# Antibody Fv variants against a phage head-tail adapter protein

The target is a phage head-tail adapter protein from Alphaproteobacteria.

Target sequence: MPGKSLIERIRFERPVSASDGQGGRKDGWETVITCRAQYTRLRGSEMVLADRLEGIQATVIRVRSAAQTRAVTTDWRIVDDRTGETFNIRSSIETDDRIYIDFAAESGVAT

Starting Fv: VH: QITLKESGPTLVKPTQTLTLTCTFSGFSLSDDDVEVSWIRQPPGKALEWLASISSRDYKHYNPSLKSRLTVTKDTSKNQVVLTMTNMDPVDTATYYCAREDWDYFVYWGQGTLVTVSS VL: DIQMTQSPSSLSTSVGDRVTITCRASQDVGIDLAWYQQKPGKAPKLLIYDAKKLQSGVASRFSGSGSGTDFTFTISSLQPEDVATYFCQQGLLDQITFGQGTKLEIK

Predicted structure:
């Protein structure tokens, strides 16, 4: 059955700024979307190995394409809903069949 | 070979807490990448999803009912337990457990009718 | 919350007739839509997944089509054993919702 490889659950969070009650602003994150995902952890030749030596993990995160997931931009972040692993979004591309969106993402780096 | 069966009380008084157990066989929540979900159906009405729990410890709840729901699992007993607080006559329904294979429910229990009345 | 609206709510037709049931989603769900059959006193049975794919062991007279917000379920030639209630279901973005059902009867 299509879709059974989407075994992870993630949150897409967008950056928000809110008043701190003292005339200033606090930066934070708002969860907008929770959905299933498939991770493909990238292990390549020299580029991926260099990233692993620095603690950076490159990952392709695949989700179903929908109006909500198409609205995600690269200033949002992805959080694993079980582990709390946090990913910076580098780029996204909808698959040719328009069923999925693949997010190029990195973890192990402060967001 | 995959089976699920709901068990628990069939009559509950208003304000009481309902606890239902789903006992399943033919798969494991420790070894397989699946979820067990609770779905209810009031007599003559639409199905309503309540909660899901996965082999990877993901839990998620119907937002309109989340404050009343808790789902847990006991993988050694092949059981999932639903707790629903503050029961009301409008909660009278057949309660199903089902195995969710990513977005769809292929395997269902037979369901158990829970009546909420004084 | 994504609401699923089915049409018609009930339907009575003859053996051998073509049956068409529609489901409209309040938001674009892509192809993440399933159709179930439910007979009285029984749990639902999955017939169609990903809008148009036939589940294993399901008769070929059942079919589905559509994408986005508008979906159609078809029985090409109604059989007596097809008397049931039919539901659509979506599970996009961890929000599982069902249509209200279409009760199918034979005249």
């Amino acid at each position: 059955m299509p879709g059974k490889s989407l075994i992870e659950r993630i949150r897409f969070e967008r950056p928000v700024s809110a008043s701190d009650g003292q005339g200033g602003r606090k930066d934070g994150w708002e969860t907008v979307i929770t959905c299933r995902a498939q991770y493909t952890r990238l292990r390549g030749s020299e580029m991926v190995l260099a990233d692993r030596l620095e603690g950076i993990q490159a990952t392709v995160i695949r989700v179903r394409s929908a109006a909500q997931t198409r609205a995600v931009t690269t200033d949002w972040r992805i959080v694993d809903d079980r582990t709390g692993e946090t990913f910076n979004i580098r780029s996204s591309i909808e698959t040719d069949d328009r069923i999925y969106i693949d997010f190029a993402a990195e973890s192990g780096v402060a967001t | 070979q995959i089976t699920l069966k709901e068990s628990g009380p069939t009559l509950v008084k208003p304000t009481q807490t309902l606890t239902l157990t789903c006992t399943f066989s033919g798969f494991s929540l420790s070894d397989d990448d699946v979820e067990v979900s609770w779905i209810r159906q009031p007599p003559g009405k639409a199905l309503e999803w309540l909660a899901s729990i996965s082999s990877r410890d993901y839990k998620h709840y119907n937002p309109s009912l989340k404050s009343r729901l808790t789902v847990t699992k006991d993988t050694s007993k092949n059981q999932v337990v639903l707790t629903m607080t503050n029961m009301d006559p409008v909660d009278t329904a057949t309660y199903y457990c089902a195995r969710e294979d990513w977005d769809y429910f292929v395997y269902w229990g037979q369901g158990t009718l829970v009546t909420v009345s004084s | 919350d994504i609401q699923m609206t089915q049409s018609p709510s009930s339907l009575s037709t003859s053996v051998g007739d073509r049956v068409t049931i529609t489901c409209r989603a309040s938001q674009d769900v892509g192809i993440d839509l399933a159709w179930y059959q439910q007979k009285p006193g029984k749990a639902p049975k999955l017939l169609i997944y990903d809008a148009k794919k036939l589940q294993s062991g399901v008769a070929s007279r059942f079919s589905g089509s559509g994408s986005g917000t508008d979906f159609t379920f078809t029985i090409s030639s109604l059989q007596p054993e097809d008397v049931a209630t039919y539901f659509c279901q979506q599970g996009l973005l961890d929000q599982i919702t069902f249509g209200q059902g279409t009760k199918l009867e034979i005249k």

All structures and binding effects here are model predictions, so experiments might show something different.

## The light-chain framework

The first design carries L:Y49K and is predicted to leave binding about unchanged. (H: and L: mark the binder's heavy and light chains, target residues have no prefix, and each chain is numbered sequentially.) The tyrosine rests against M1, whereas the lysine finds no lasting partner, suggesting that this contact matters little. The starting Fv remains the parent, the best design so far and the basis for the next edit.

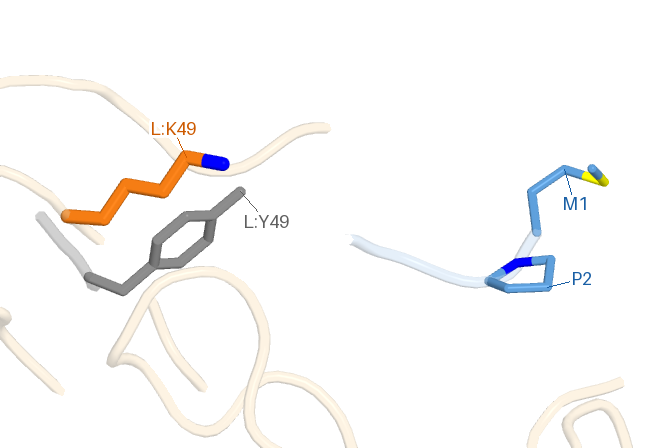
L:Y49K beside target M1 and P2, with the old side chain in gray, the new one in orange and target residues in blue. The close-ups each come from a single predicted structure, whose polar contacts are dashed; some don't hold up in repeat predictions, and the text doesn't count them.

## CDR-H2 and CDR-L3

H:Y58L is predicted to impair binding. In the parent, this CDR-H2 tyrosine lies against E8, R9 and R82 and hydrogen-bonds to E8 and D80. Leucine has neither the broad ring nor the hydroxyl, a plausible cause, although the variant cannot be placed reliably on the target. The tyrosine stays.

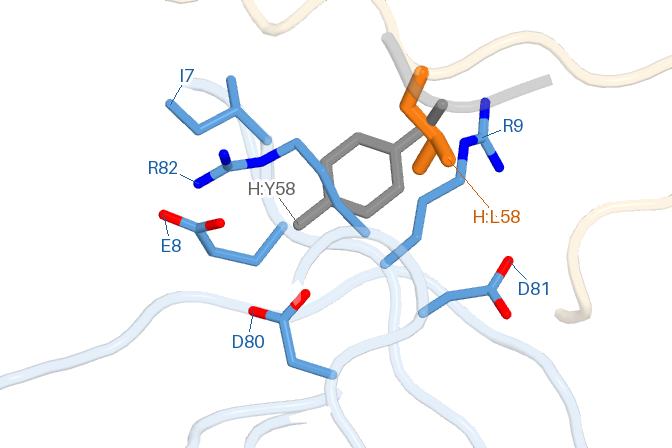
H:Y58L among target I7, E8, R9, D80, D81 and R82.

H:S54N, in the same loop, is expected to enhance affinity. Serine makes no steady contact, but asparagine touches I7 and hydrogen-bonds to its backbone. The longer polar side chain probably spans a gap that serine cannot. This design becomes the parent.

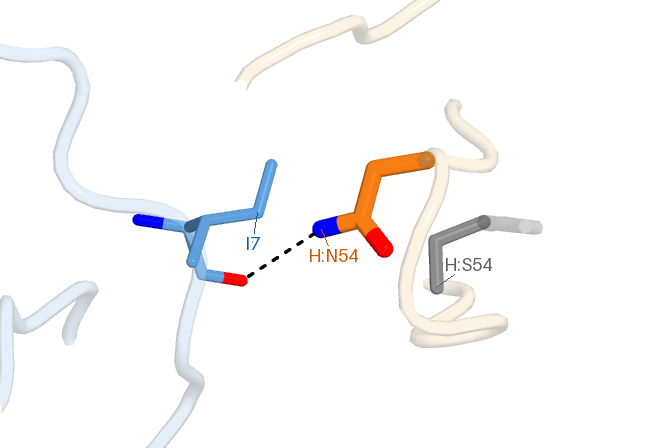
H:S54N next to target I7.

In CDR-L3, L:L92T is predicted to be tolerated, with no clear gain. Leucine leans on R64 and A66, while the shorter threonine only grazes A66. New contacts elsewhere, including a salt bridge from L:D32 to R64, may offset the lost packing. The edit is not kept.

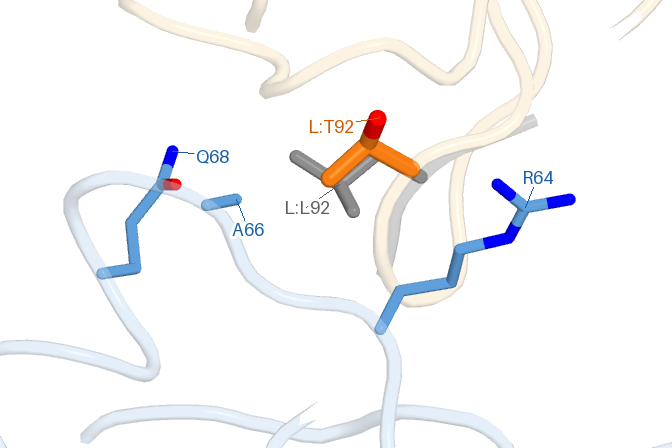
L:L92T with target R64, A66 and Q68.

## The heavy chain along target I7 to R9

H:Y58F is expected to reduce affinity. Phenylalanine keeps a ring against E8, R9 and R82, but loses the hydrogen bond to D80 and the packing with I7 and D80. Nearby, H:R56 loses its backbone hydrogen bond with R82. Since the edit removes only a hydroxyl, that group appears to help anchor the loop. The parent is unchanged.

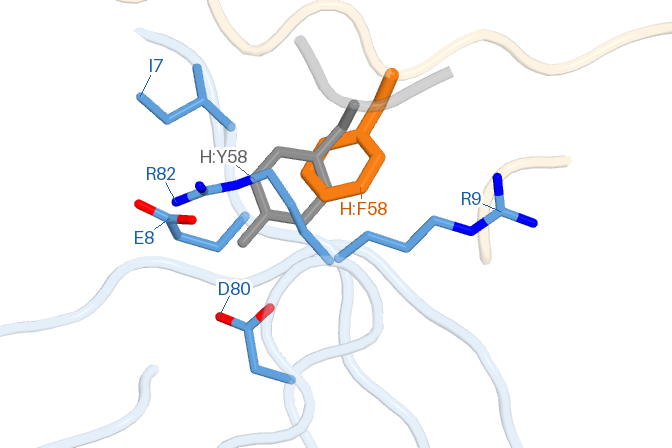
H:Y58F surrounded by target I7, E8, R9, D80 and R82.

H:N54F is predicted to be severely damaging. Phenylalanine cannot replace the asparagine's hydrogen bond to the I7 backbone, and its ring may be too bulky so close to the target's main chain. No dependable bound structure emerges to confirm this explanation. Asparagine is retained.

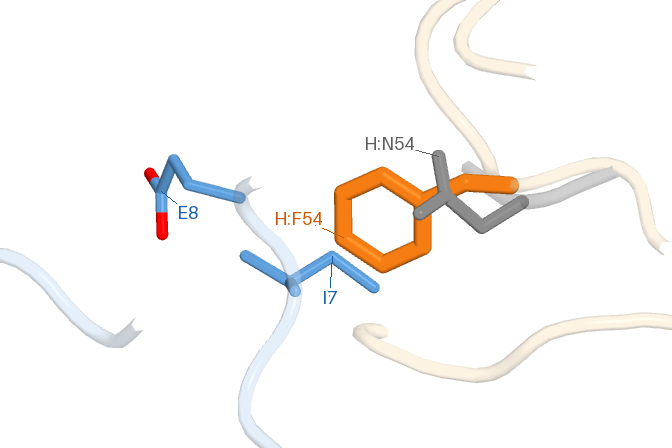
H:N54F near target I7 and E8, with the variant laid onto the parent's pose.

Together, H:E35P and H:R56H are predicted to diminish binding. In the parent, H:E35 of CDR-H1 only brushes R36, and the proline meets I7 instead. H:R56 lies along I7, forms a salt bridge with E8 and has a backbone hydrogen bond with R82, all of which disappear with histidine. Losing the long, positive side chain is a plausible cost, but proline also removes a negative charge and constrains the backbone, so neither edit can be blamed alone. Both are dropped.

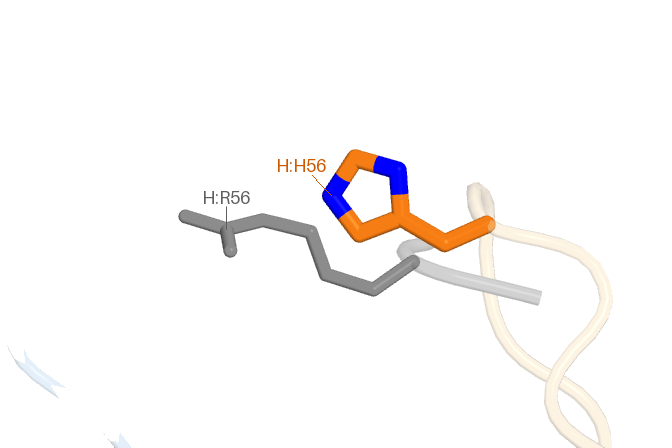
H:R56H, with the parent laid onto the new pose and no target residue close enough to draw.

H:H60S is predicted to improve binding. The parent's histidine sits against R9, whereas serine hydrogen-bonds to it, and L:D94 also moves into closer contact with R9. A smaller side chain may give this arginine room to settle between the two chains. The new parent carries H:S54N and H:H60S.

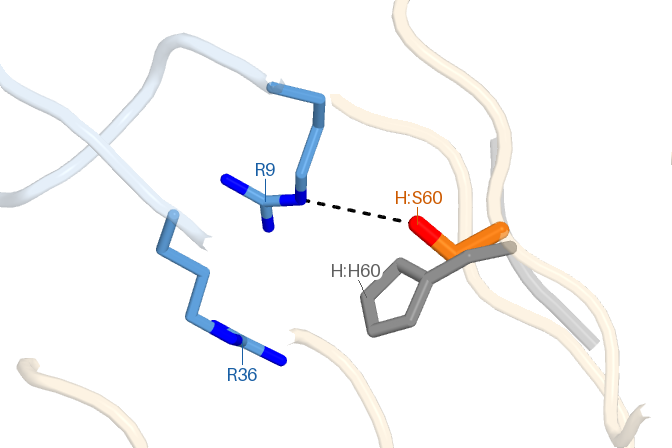
H:H60S with target R9 and R36.

On this parent, H:Y58F is again predicted to impair binding. The ring still meets E8, R9 and R82 and now touches D81, but the hydrogen bond to D80 is gone. The same result in a different background strengthens the inference that the hydroxyl matters, and the tyrosine stays.

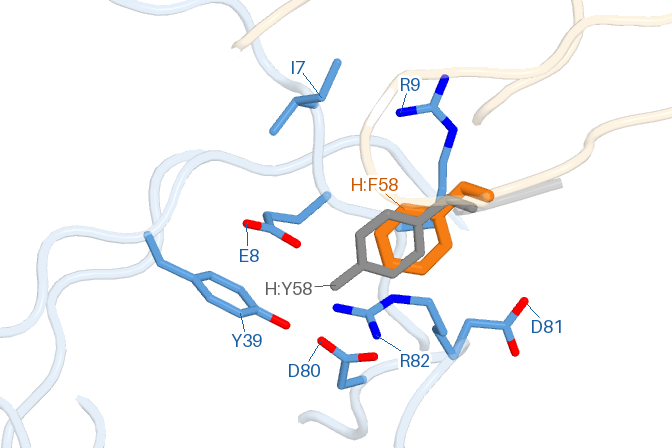
H:Y58F amid target I7, E8, R9, Y39, D80, D81 and R82.

## CDR-H3 and CDR-L1 near target R64

The design combining H:Y104W and L:I31L is predicted to boost binding. At H:104, tyrosine and tryptophan alike only skim R64. L:I31 rests on I99, while leucine makes glancing contacts with R64, S65, D97, R98 and I99.

Neither new side chain explains the gain directly. However, the neighboring H:D103 trades its salt bridge with R64 for contact with S5 and L6 and a hydrogen bond to the L6 backbone. The benefit may therefore come from a shift in CDR-H3, though it cannot be assigned to either edit. Both pass into the new parent.

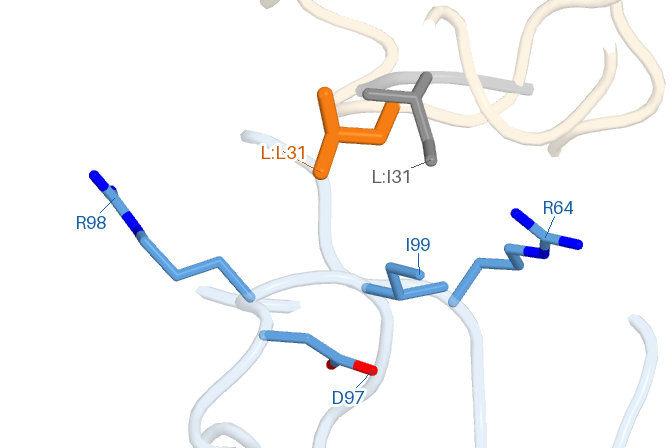
L:I31L facing target R64, D97, R98 and I99.

## The heavy chain along the target's N-terminal segment

H:S60T is expected to leave affinity much as it is. Threonine touches R9 without serine's hydrogen bond, and L:D94 loses its salt bridge to R9. Neither interaction seems essential, so the earlier gain over histidine more likely reflects small size, which serine and threonine share. The parent keeps serine.

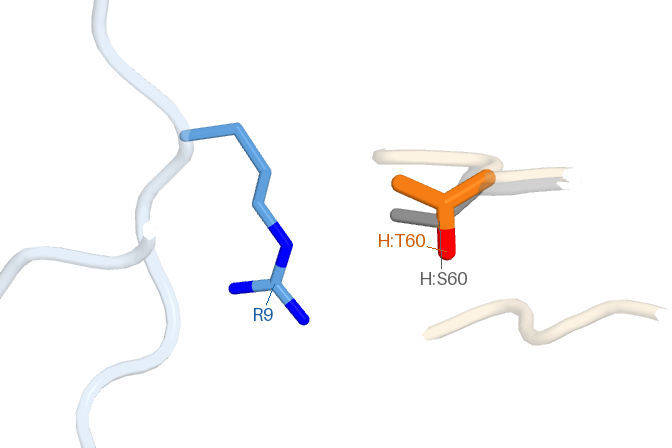
H:S60T beside target R9.

In CDR-H1, H:D33N is predicted to be tolerated, without improving on the parent. Aspartate lightly touches K4, S5 and I7, while asparagine settles against K4. The negative charge seems to add little despite the nearby lysine. The edit is not carried forward.

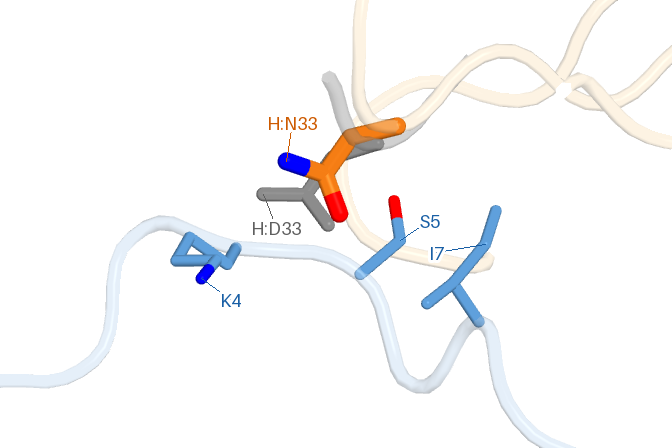
H:D33N near target K4, S5 and I7.

With H:N54D, the prediction is diminished binding. Aspartate is about the size of asparagine, yet it loses the backbone hydrogen bond and scarcely reaches I7. H:R56 also loses its contact with I7 and its hydrogen bond with R82. A likely reason is that the asparagine amide donates a hydrogen bond to a backbone carbonyl, which a carboxylate cannot do. The parent stands.

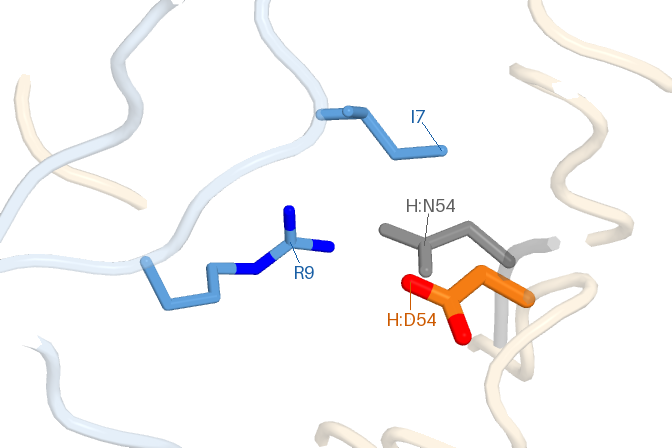
H:N54D with target I7 and R9.

## CDR-L1 at the target's helix

L:D28I is expected to reduce affinity. The aspartate forms a salt bridge with R70 and sits against A67, with a hydrogen bond between their backbones. Isoleucine preserves only the packing with A67. Elsewhere, the salt bridge from L:D32 to R64 is lost while H:D103 regains one. A nonpolar side chain seems poorly suited to this charged spot, and aspartate is kept.

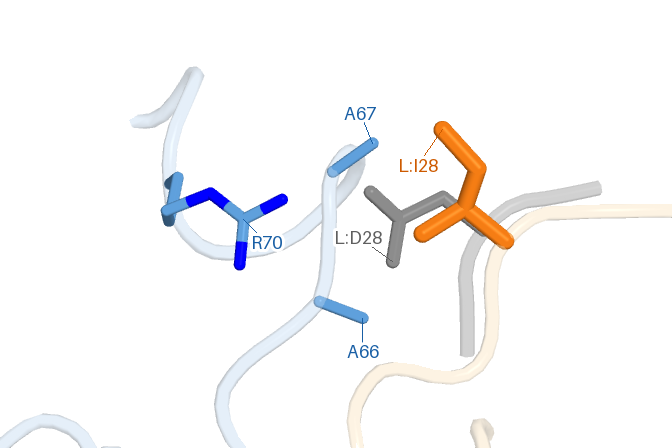
L:D28I alongside target A66, A67 and R70.

## CDR-H2 between target I7 and R82

Pairing H:N54M with H:D57Q is predicted to be damaging. Methionine still touches I7 but lacks the hydrogen bond to its backbone. Glutamine gives up the aspartate's faint contact with R82, and H:R56 loses its hydrogen bond with R82 while their positive charges draw close. The result fits a preference for asparagine at H:54, although either edit could contribute. Neither is kept.

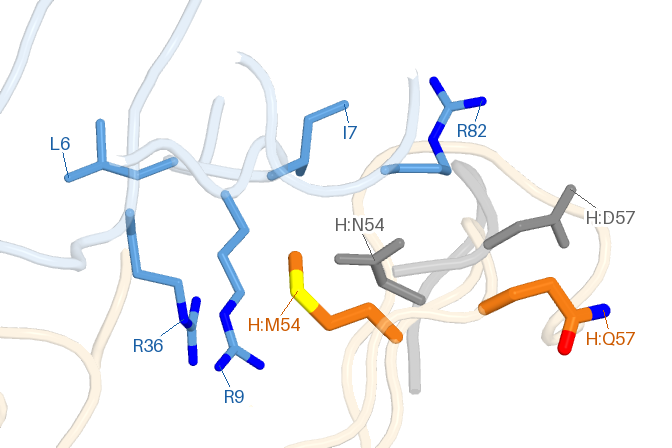
H:N54M and H:D57Q with target L6, I7, R9, R36 and R82.

## The whole interface

The best design carries H:S54N, H:H60S, H:Y104W and L:I31L. Together these edits are predicted to improve binding greatly over the starting Fv, and the complex is modelled with confidence.

Best design: VH: QITLKESGPTLVKPTQTLTLTCTFSGFSLSDDDVEVSWIRQPPGKALEWLASINSRDYKSYNPSLKSRLTVTKDTSKNQVVLTMTNMDPVDTATYYCAREDWDWFVYWGQGTLVTVSS VL: DIQMTQSPSSLSTSVGDRVTITCRASQDVGLDLAWYQQKPGKAPKLLIYDAKKLQSGVASRFSGSGSGTDFTFTISSLQPEDVATYFCQQGLLDQITFGQGTKLEIK

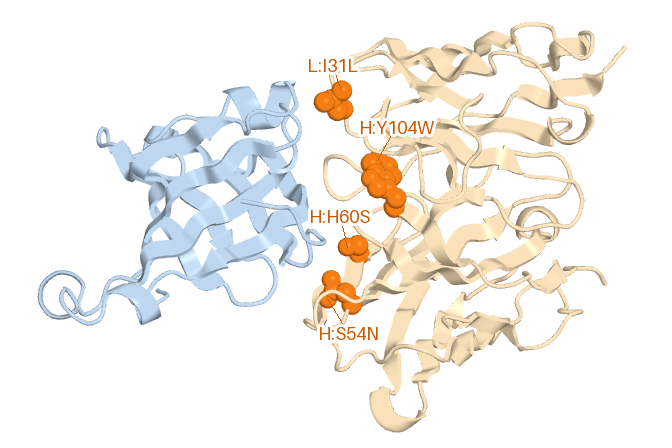
The whole complex, with the target in pale blue, the binder in pale orange and side chains that differ from the start as orange spheres.

The predictions favor precise polar contacts from CDR-H2: asparagine at H:54 for the I7 backbone, tyrosine at H:58 with its hydroxyl on D80, and a small serine or threonine at H:60 beside R9. Arginine at H:56, opposite E8, also looks useful, though it is changed only alongside another edit. Likewise, H:W104 and L:L31 are supported only as a pair.

Around this loop, the modelled interface matches target arginines with acidic side chains. L:D28 pairs with R70, while L:D32 and L:D50 meet R64, and H:E35, H:E100, H:D103 and L:D94 gather at the R9 and R36 patch. Of these, only L:D28 is tested alone.

The substitutions tried at L:49, L:92 and H:33 make little predicted difference. The predictions argue against a bulky or acidic residue at H:54, against removing the H:Y58 hydroxyl, and against replacing the charge opposite R70 with a nonpolar side chain.